# Antibody variants against a DUF3574 domain-containing protein

This site on a DUF3574 domain-containing protein, from unclassified Caudoviricetes, posed a problem of mixed charge: an arginine-rich helix lay beside acidic loops, and a binder had to accommodate both. All structures and binding outcomes here were predicted by computation, and none came from an assay.

Target: MRNAPIAAMFTAPNRKPLRKVSPAYVQVNVGRNVGMGPLSPAQWAAFQAEVVDALRAATIGRGVISTHTGRGAWQDDNGNTVSEDSAYFSTFAVVDVPALRGALRTVRNRFEQDAIALIVGSELI

Starting antibody Fv: VH: QVQLVQSGAEVKKPGASVKVSCKASGYTFTISEMNWVRQAPGQGLEWMGDISFFDGEPYYDEKFQGRVTMTRDTSISTAYMELSRLRSDDTAVYYCARKAKRGRSRLYYWGQGTTVTVSS VL: DIQMTQSPSFLSASVGDRVTITCRASQSVSDSLAWYQQKPEKAPKRLIYKASNLESGVPSRFSGSGSGTEFTLTISSLQPEDFATYYCQQRYGSNLTFGQGTKLEIK

Predicted complex (target, then binder):
């Protein structure tokens, strides 16, 4: 199970599209555990695919979506370190962030996750 | 154990606003959403929306768009639901609810309910 | 919005009976469905999550089945304490939508 300091899903009242036209770095992190155990291989693949689809649908233009897999660690409610399979998906593109948040909230609930991390950066140097 | 304690009953006139509070105590607080569900007399349950305690971002059911505001104060572990421009058909019991701990994203813990009566 | 329709609206049965409550979704919700029990003047209590998984502390006479658009809650041997109103709820879409409820009366 993934503990967040992670941005939670949110609802935009009155759903007016307010888009920034600047590209941003956008990253979405997910973990495989649901409760005390991992999603099945089929469920894990479906979860990742739905996250990628949500990110792609919210991306304007031909942004590359990079996929990274590995292991994540977090502390459970008893202070024990828990390791789980994880993945993150990133792009640098113009992204409709409010639409992405809505789509990710739905995916999170569908796969019974506590949270999905959404990281949005805007600086280039 | 998670406990959700809501503010007391309210009587309001049409056109007014009401703000219901829900104080949470217990196990894991900062990553949970607080949900708001209402039930008119003799009627079924109606989900109104949720708010993240982590970042304060709400999600509202379309039926309540423009009339509902959900907020939270993490320093006192309290969520709020405000419904404006009240109508007589907003008379209901209003519940807060949150998921069980660890990977369960469902309405498991419920507050005791707050009766809101809207009458002229 | 995904609409949830329960049937029947009323159910009257005797202690020991097997009862079945049906919930239909206006579009597929996969297995993202829960069942709740609500006794008079009490907040709802969750019985079943993810269509068929029994919540901790819920008697084994309760079971859930189905996927897609059709779901059932079954009580295999009705007990006097099972008098309540039962609701299904979907979590597949953006909104959490409840069915209109089934009031179960014990003879």
């Amino acid at each position: 199970m993934r503990n967040a300091p992670i941005a939670a899903m949110f609802t935009a009242p009155n759903r007016k599209p307010l888009r920034k036209v600047s590209p941003a770095y956008v990253q979405v992190n997910v973990g495989r555990n649901v409760g005390m155990g991992p999603l099945s291989p089929a469920q894990w693949a479906a979860f990742q695919a739905e996250v990628v689809d949500a990110l792609r649908a919210a991306t304007i233009g031909r942004g590359v979506i990079s996929t990274h897999t590995g292991r994540g660690a977090w502390q459970d409610d008893n202070g024990n370190t828990v390791s789980e399979d994880s993945a993150y998906f990133s792009t640098f593109a113009v992204v409709d962030v409010p639409a992405l948040r809505g789509a990710l909230r739905t995916v999170r609930n569908r796969f019974e996750q506590d949270a999905i991390a959404l990281i949005v950066g805007s600086e280039l140097i | 154990q998670v406990q959700l304690v809501q503010s007391g009953a309210e009587v309001k006139k049409p056109g007014a606003s009401v703000k219901v509070s829900c104080k949470a105590s217990g196990y894991t607080f900062t990553i949970s959403e607080m949900n708001w569900v209402r039930q008119a007399p003799g009627q079924g349950l109606e989900w109104m929306g949720d708010i993240s305690f982590f970042d304060g971002e709400p999600y509202y059911d379309e039926k309540f768009q423009g009339r509902v505001t959900m907020t939270r104060d993490t320093s006192i572990s309290t969520a709020y639901m405000e419904l404006s421009r009240l109508r007589s058909d907003d008379t209901a019991v209003y519940y807060c609810a949150r998921k069980a701990k660890r990977g369960r994203s469902r309405l498991y813990y419920w507050g005791q309910g707050t009766t809101v009566t809207v009458s002229s | 919005d995904i609409q949830m329709t329960q049937s029947p609206s009323f159910l009257s049965a005797s202690v020991g009976d097997r009862v079945t409550i049906t919930c239909r979704a206006s579009q597929s919700v996969s297995d993202s469905l829960a069942w709740y029990q609500q006794k008079p003047e009490k907040a709802p209590k969750r019985l079943i999550y993810k269509a068929s998984n029994l919540e901790s502390g819920v008697p084994s006479r309760f079971s859930g089945s189905g996927s897609g658009t059709e779901f059932t809650l079954t009580i295999s041997s009705l007990q006097p304490e099972d008098f309540a109103t039962y609701y299904c709820q979907q979590r597949y879409g953006s909104n959490l939508t409840f069915g209109q409820g089934t009031k179960l009366e014990i003879k």

H: and L: mark the antibody's heavy and light chains, and unprefixed residues belong to the target. Numbering is sequential along each chain. Each variant was made from, and compared with, the incumbent, the best design up to that point.

## Heavy CDR3 and Glu112

The first replacement, H:arginine 106 to histidine, removed a side chain that only grazed Glu112. It was predicted to improve binding, and the variant became the incumbent. The histidine held no steady contact, but the antibody shifted: L:Lys50 formed a salt bridge with Glu112, and light CDR3 gained hydrogen bonds to Asn109 and Arg110. The benefit was therefore probably indirect.

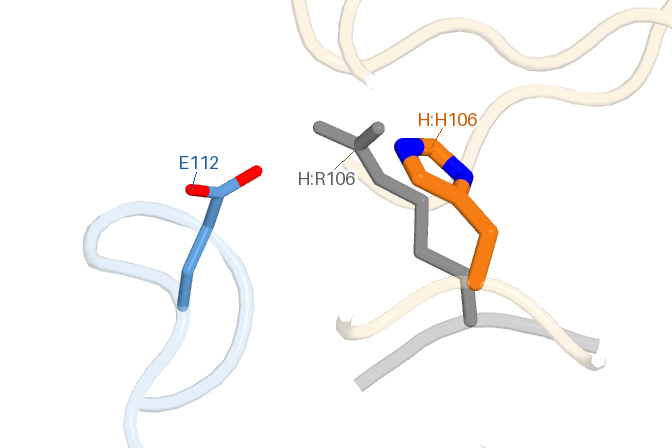
H:arginine 106 to histidine near Glu112, with the old side chain gray, the new one orange and the target blue. In every panel, a dashed line is a polar contact in that particular model; the text goes by what most predictions agree on, which may be fewer bonds.

The next variant combined H:histidine 106 to alanine, at that contact-free position, with L:lysine 50 to leucine, at the bridge to Glu112. It came out behind in the prediction. Leucine still lay against Glu112 but could not pair with its charge, and the pose moved, undoing the new light CDR3 bonds. The missing bridge was a plausible cause, though the replacements were not separated.

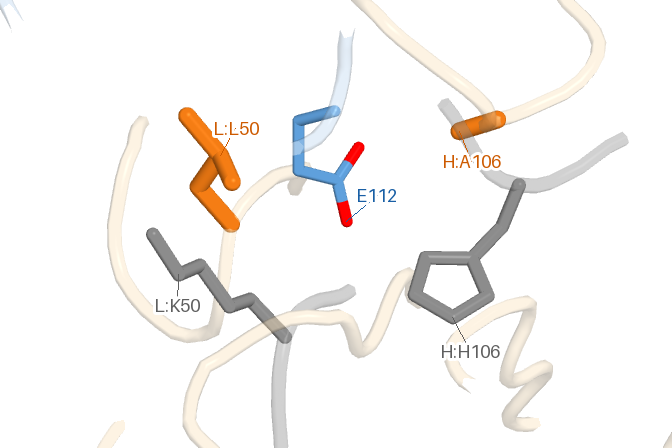
L:lysine 50 to leucine and H:histidine 106 to alanine, with Glu112.

## The arginine-rich helix

H:aspartate 50 to glutamate lengthened a salt-bridge partner of Arg105, while H:serine 105 to leucine enlarged a residue that brushed Glu112. By the model, this variant was less likely to bind. Glutamate bridged to both Arg105 and Arg108, and leucine rested against Glu112 and Gln113, but H:Glu33 lost its bridge to Arg105. With gains alongside that loss, the contacts offered no clear explanation.

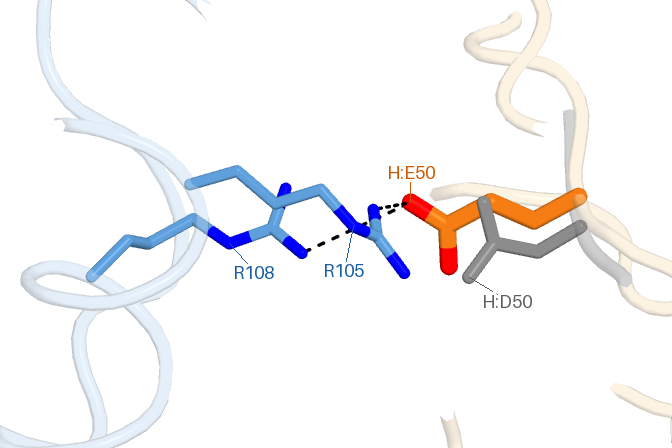
H:aspartate 50 to glutamate, with Arg105 and Arg108.

H:tyrosine 59 to leucine was paired with L:arginine 91 to asparagine. The tyrosine had lain against Arg105, and the arginine had touched and hydrogen-bonded to Asn109, close to the like charge of Arg108. The pair was predicted to impair binding severely. No reliable pose emerged, so neither replacement could be singled out, though both may have removed support along the helix.

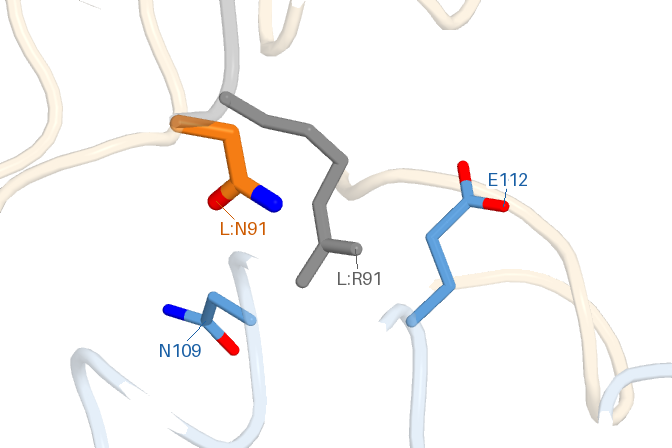
L:arginine 91 to asparagine, with Asn109 and Glu112.

H:glutamate 57 to glutamine neutralized a side chain resting on Arg101. Predicted binding was about unchanged, and the incumbent stayed. Glutamine scarcely reached the arginine, suggesting that this contact contributed little.

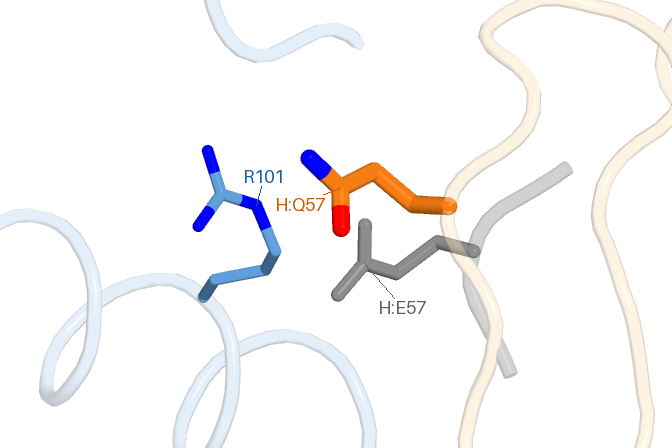
H:glutamate 57 to glutamine beside Arg101.

## The loops around Gly35 and Asp114

H:serine 105 to valine came with H:histidine 106 to lysine. The serine had only skimmed Glu112, and the histidine had no steady partner. This variant came out ahead in the prediction, and both replacements were carried forward. In a shifted pose, lysine lay against Gly35 and formed a salt bridge with Asp114, while valine grazed Met36. H:Asp50 gained a bridge to Arg108 and L:Arg91 no longer sat close to that arginine, although the bridges from L:Lys50 to Glu112 and H:Glu33 to Arg105 broke. Better charge pairing probably helped, but lysine's share was not isolated.

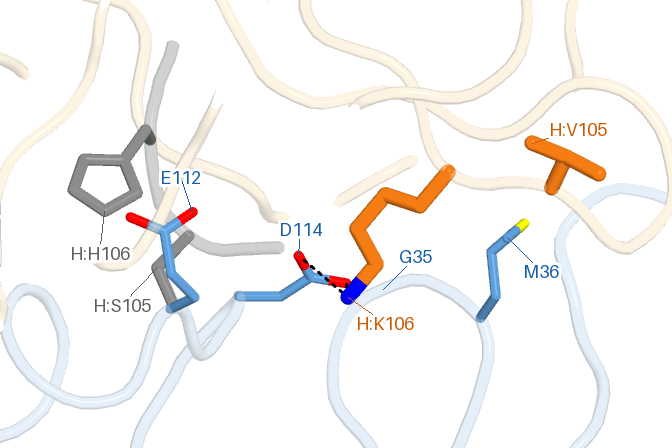
H:histidine 106 to lysine and H:serine 105 to valine near Gly35, Met36, Glu112 and Asp114, with the old binder overlaid on the new pose.

L:tyrosine 49 to leucine altered a framework contact with Glu112, and L:leucine 96 to phenylalanine enlarged a residue just touching Asn109. Together they were predicted to impair binding. Each new side chain packed against the same partner as before, but H:Asp50 lost its bridge to Arg108 and H:Ile31 left Ala115. Redistributing aromatic bulk may have disturbed the heavy chain's fit.

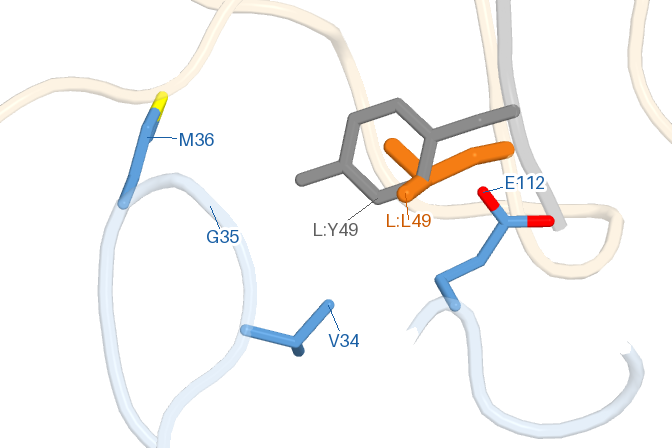
L:tyrosine 49 to leucine, with Val34, Gly35, Met36 and Glu112.

H:lysine 106 to asparagine and L:lysine 50 to threonine were tried together. The former lysine had engaged Gly35 and Asp114, the latter Glu112 and the backbone of Arg110. The model made this variant much less likely to bind. Asparagine found no lasting contact, threonine hardly met Glu112, and the shifted pose lost bridges to Arg108 and Glu112 while gaining others. Removing two positive charges beside an acidic loop was the likely cost.

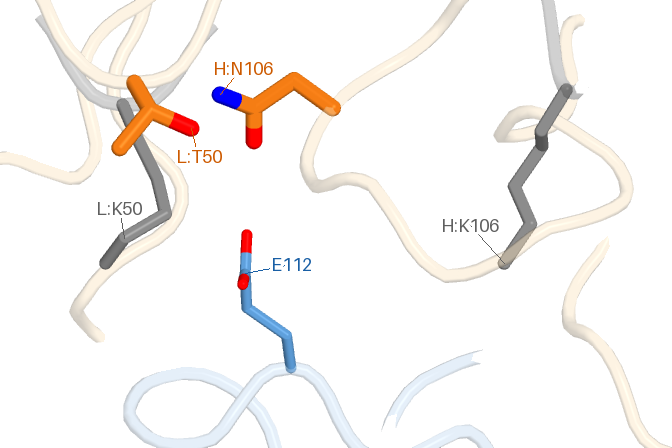
L:lysine 50 to threonine and H:lysine 106 to asparagine near Glu112, with the old binder overlaid on the new pose.

## The helix from Arg101 to Arg110

H:aspartate 50 to threonine and H:glutamate 57 to glutamine removed two acids, the first now bridging to Arg105 and Arg108, the second to Arg101. The variant fell behind in the prediction. Threonine barely reached Arg105, and glutamine made no steady contact. Since the same glutamine had been tolerated in an earlier incumbent, losing H:Asp50 probably mattered more.

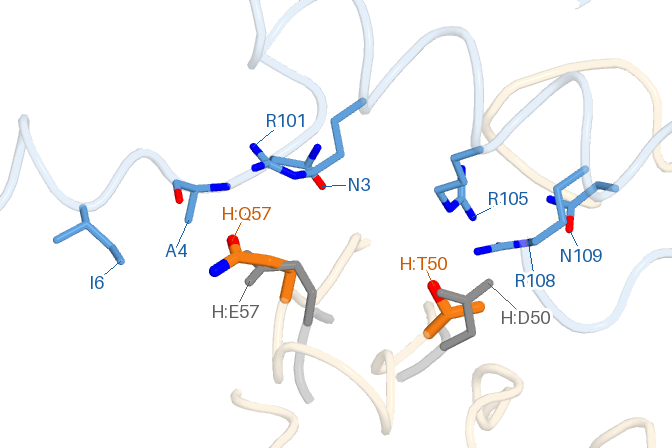
H:aspartate 50 to threonine and H:glutamate 57 to glutamine, with target residues including Arg101, Arg105 and Arg108.

H:glycine 103 to lysine was combined with L:tyrosine 92 to lysine. The glycine had brushed Asn78, while the tyrosine had packed against Arg110 and hydrogen-bonded to it through its own backbone. Binding was predicted to be greatly impaired, and the model could not place the antibody with confidence. Repulsion from Arg110 or lost glycine flexibility could have contributed.

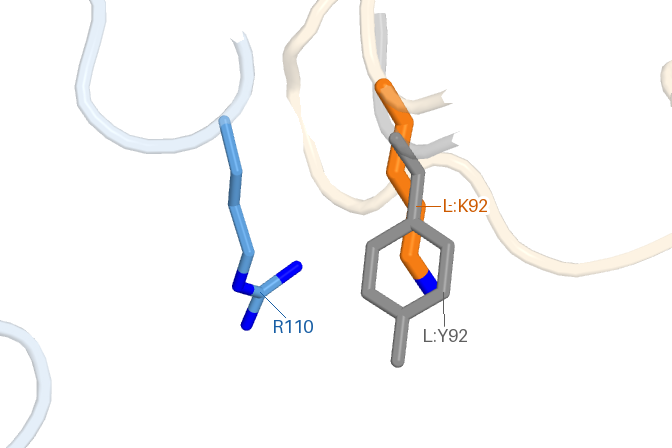
L:tyrosine 92 to lysine beside Arg110.

L:tyrosine 92 to aspartate changed that same Arg110 contact alone. It came out far behind in the prediction. Aspartate did form a salt bridge with Arg110, but the packing disappeared, the pose moved and H:Asp50 lost its bridge to Arg108. An aromatic ring offers arginine a broad surface, for which opposite charge was apparently no substitute.

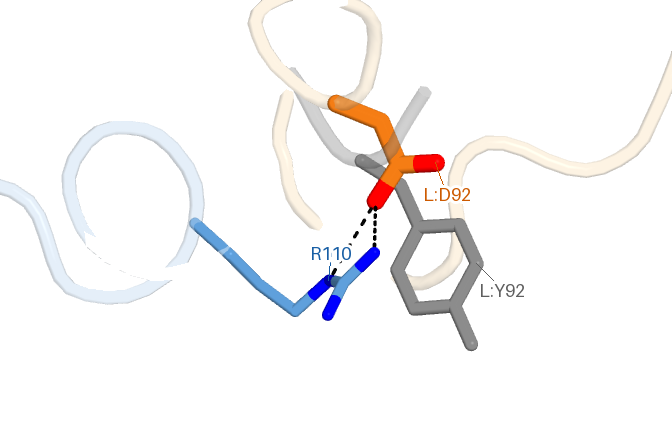
L:tyrosine 92 to aspartate beside Arg110.

H:glutamate 57 to aspartate shortened the acid that touched and bridged to Arg101. By the model, the variant was about as likely to bind, and it was not kept. The bridge survived without the packing, again suggesting a tolerant position.

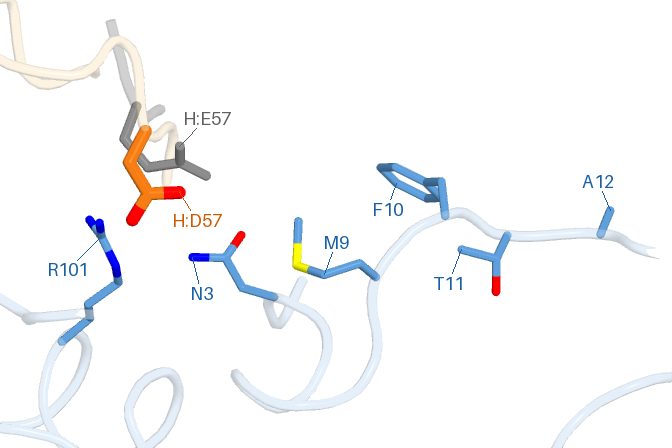
H:glutamate 57 to aspartate, with Arg101 and neighbors including Met9 and Phe10.

## Arg108, Asn109 and the surrounding loops

H:glutamate 33 to asparagine was joined by L:serine 56 to methionine. The glutamate had packed against Arg108 in a salt bridge, and the serine had no stable contact. The pair was predicted to improve binding, and this variant became the incumbent. Asparagine kept the packing and hydrogen-bonded to both Arg108 and the backbone of Asp114, while methionine settled against Met36. H:Val2 and H:Tyr27 also reached Asp77, and H:Lys99 bridged to Glu112. A neutral amide may suit a position between opposite charges, but the new nonpolar contact could equally explain the gain.

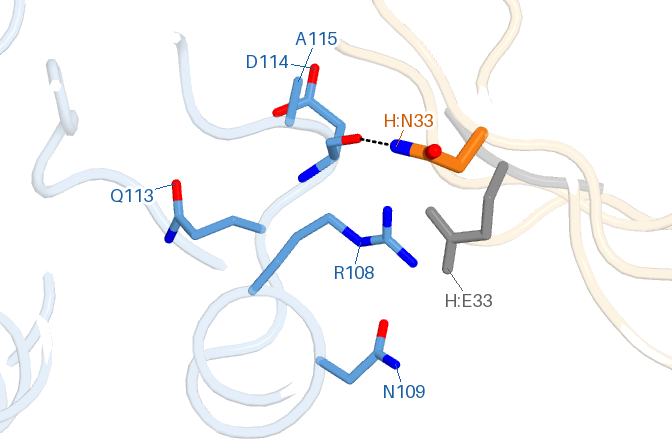
H:glutamate 33 to asparagine, with Arg108, Asn109, Gln113, Asp114 and Ala115.

L:leucine 96 to glutamine put a polar group where leucine now packed against Asn109. The prediction placed it far behind the incumbent. Glutamine only grazed Arg105 and Asn109, and H:Val2 and H:Tyr27 left Asp77, although other heavy-chain contacts formed. Leucine's compact nonpolar shape probably helped seat the antibody.

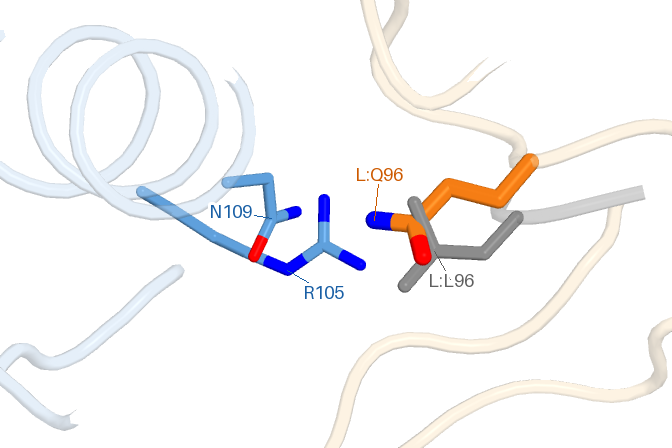
L:leucine 96 to glutamine, with Arg105 and Asn109.

H:threonine 28 to alanine removed a side chain hydrogen-bonded to Asp77, and H:asparagine 33 to serine shortened the link to Arg108 and Asp114. The variant came out about level in the prediction and was not adopted. Both new residues barely met those partners, while L:Ser32 gained a hydrogen bond to the backbone of Arg110. The contacts did not fully explain why the losses cost so little.

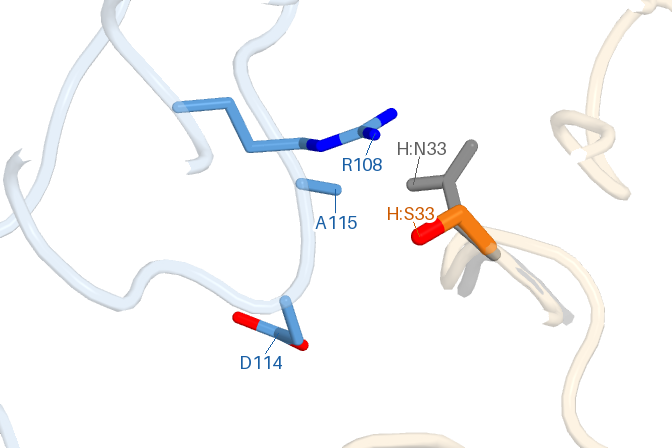
H:asparagine 33 to serine, with Arg108, Asp114 and Ala115.

## The whole interface

The best design differed from the start by H:Asn33, H:Val105, H:Lys106 and L:Met56. By the model it was far more likely to bind, and its interface was predicted with confidence.

Best design: VH: QVQLVQSGAEVKKPGASVKVSCKASGYTFTISNMNWVRQAPGQGLEWMGDISFFDGEPYYDEKFQGRVTMTRDTSISTAYMELSRLRSDDTAVYYCARKAKRGRVKLYYWGQGTTVTVSS VL: DIQMTQSPSFLSASVGDRVTITCRASQSVSDSLAWYQQKPEKAPKRLIYKASNLEMGVPSRFSGSGSGTEFTLTISSLQPEDFATYYCQQRYGSNLTFGQGTKLEIK

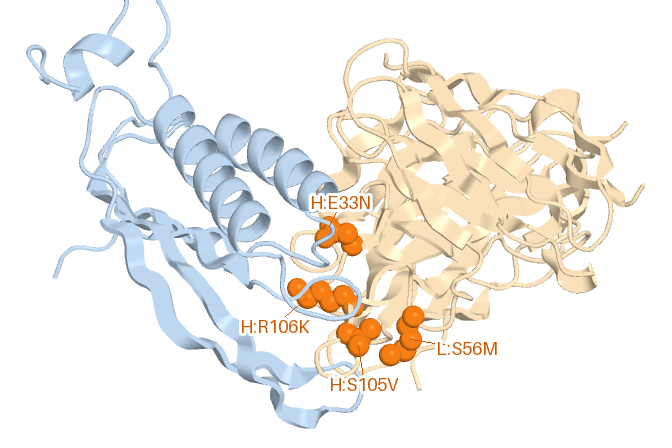
The whole complex, with the target pale blue, the antibody pale orange and side chains that differ from the start as orange spheres.

Along the helix, the predictions favored a short acid, H:Asp50, facing Arg105 and Arg108, together with shaped packing: aromatic L:Tyr92 against Arg110, nonpolar L:Leu96 against Asn109 and, less certainly, H:Tyr59 against Arg105. At Glu112 and Asp114 they favored positive partners, including H:Lys106, H:Lys99, H:Lys101, L:Arg46, L:Lys50 and L:Arg91, though these were changed only in combination or left untested. Paired replacements also supported a small neutral polar residue at H:33 and a nonpolar one at L:56 beside Met36, while H:57 accepted either acid or glutamine.

The predictions argued against stripping charge from the partners of the acidic loop and, most directly, against trading the packing of L:Tyr92 or L:Leu96 for a charged or polar side chain, even one that offered a new salt bridge.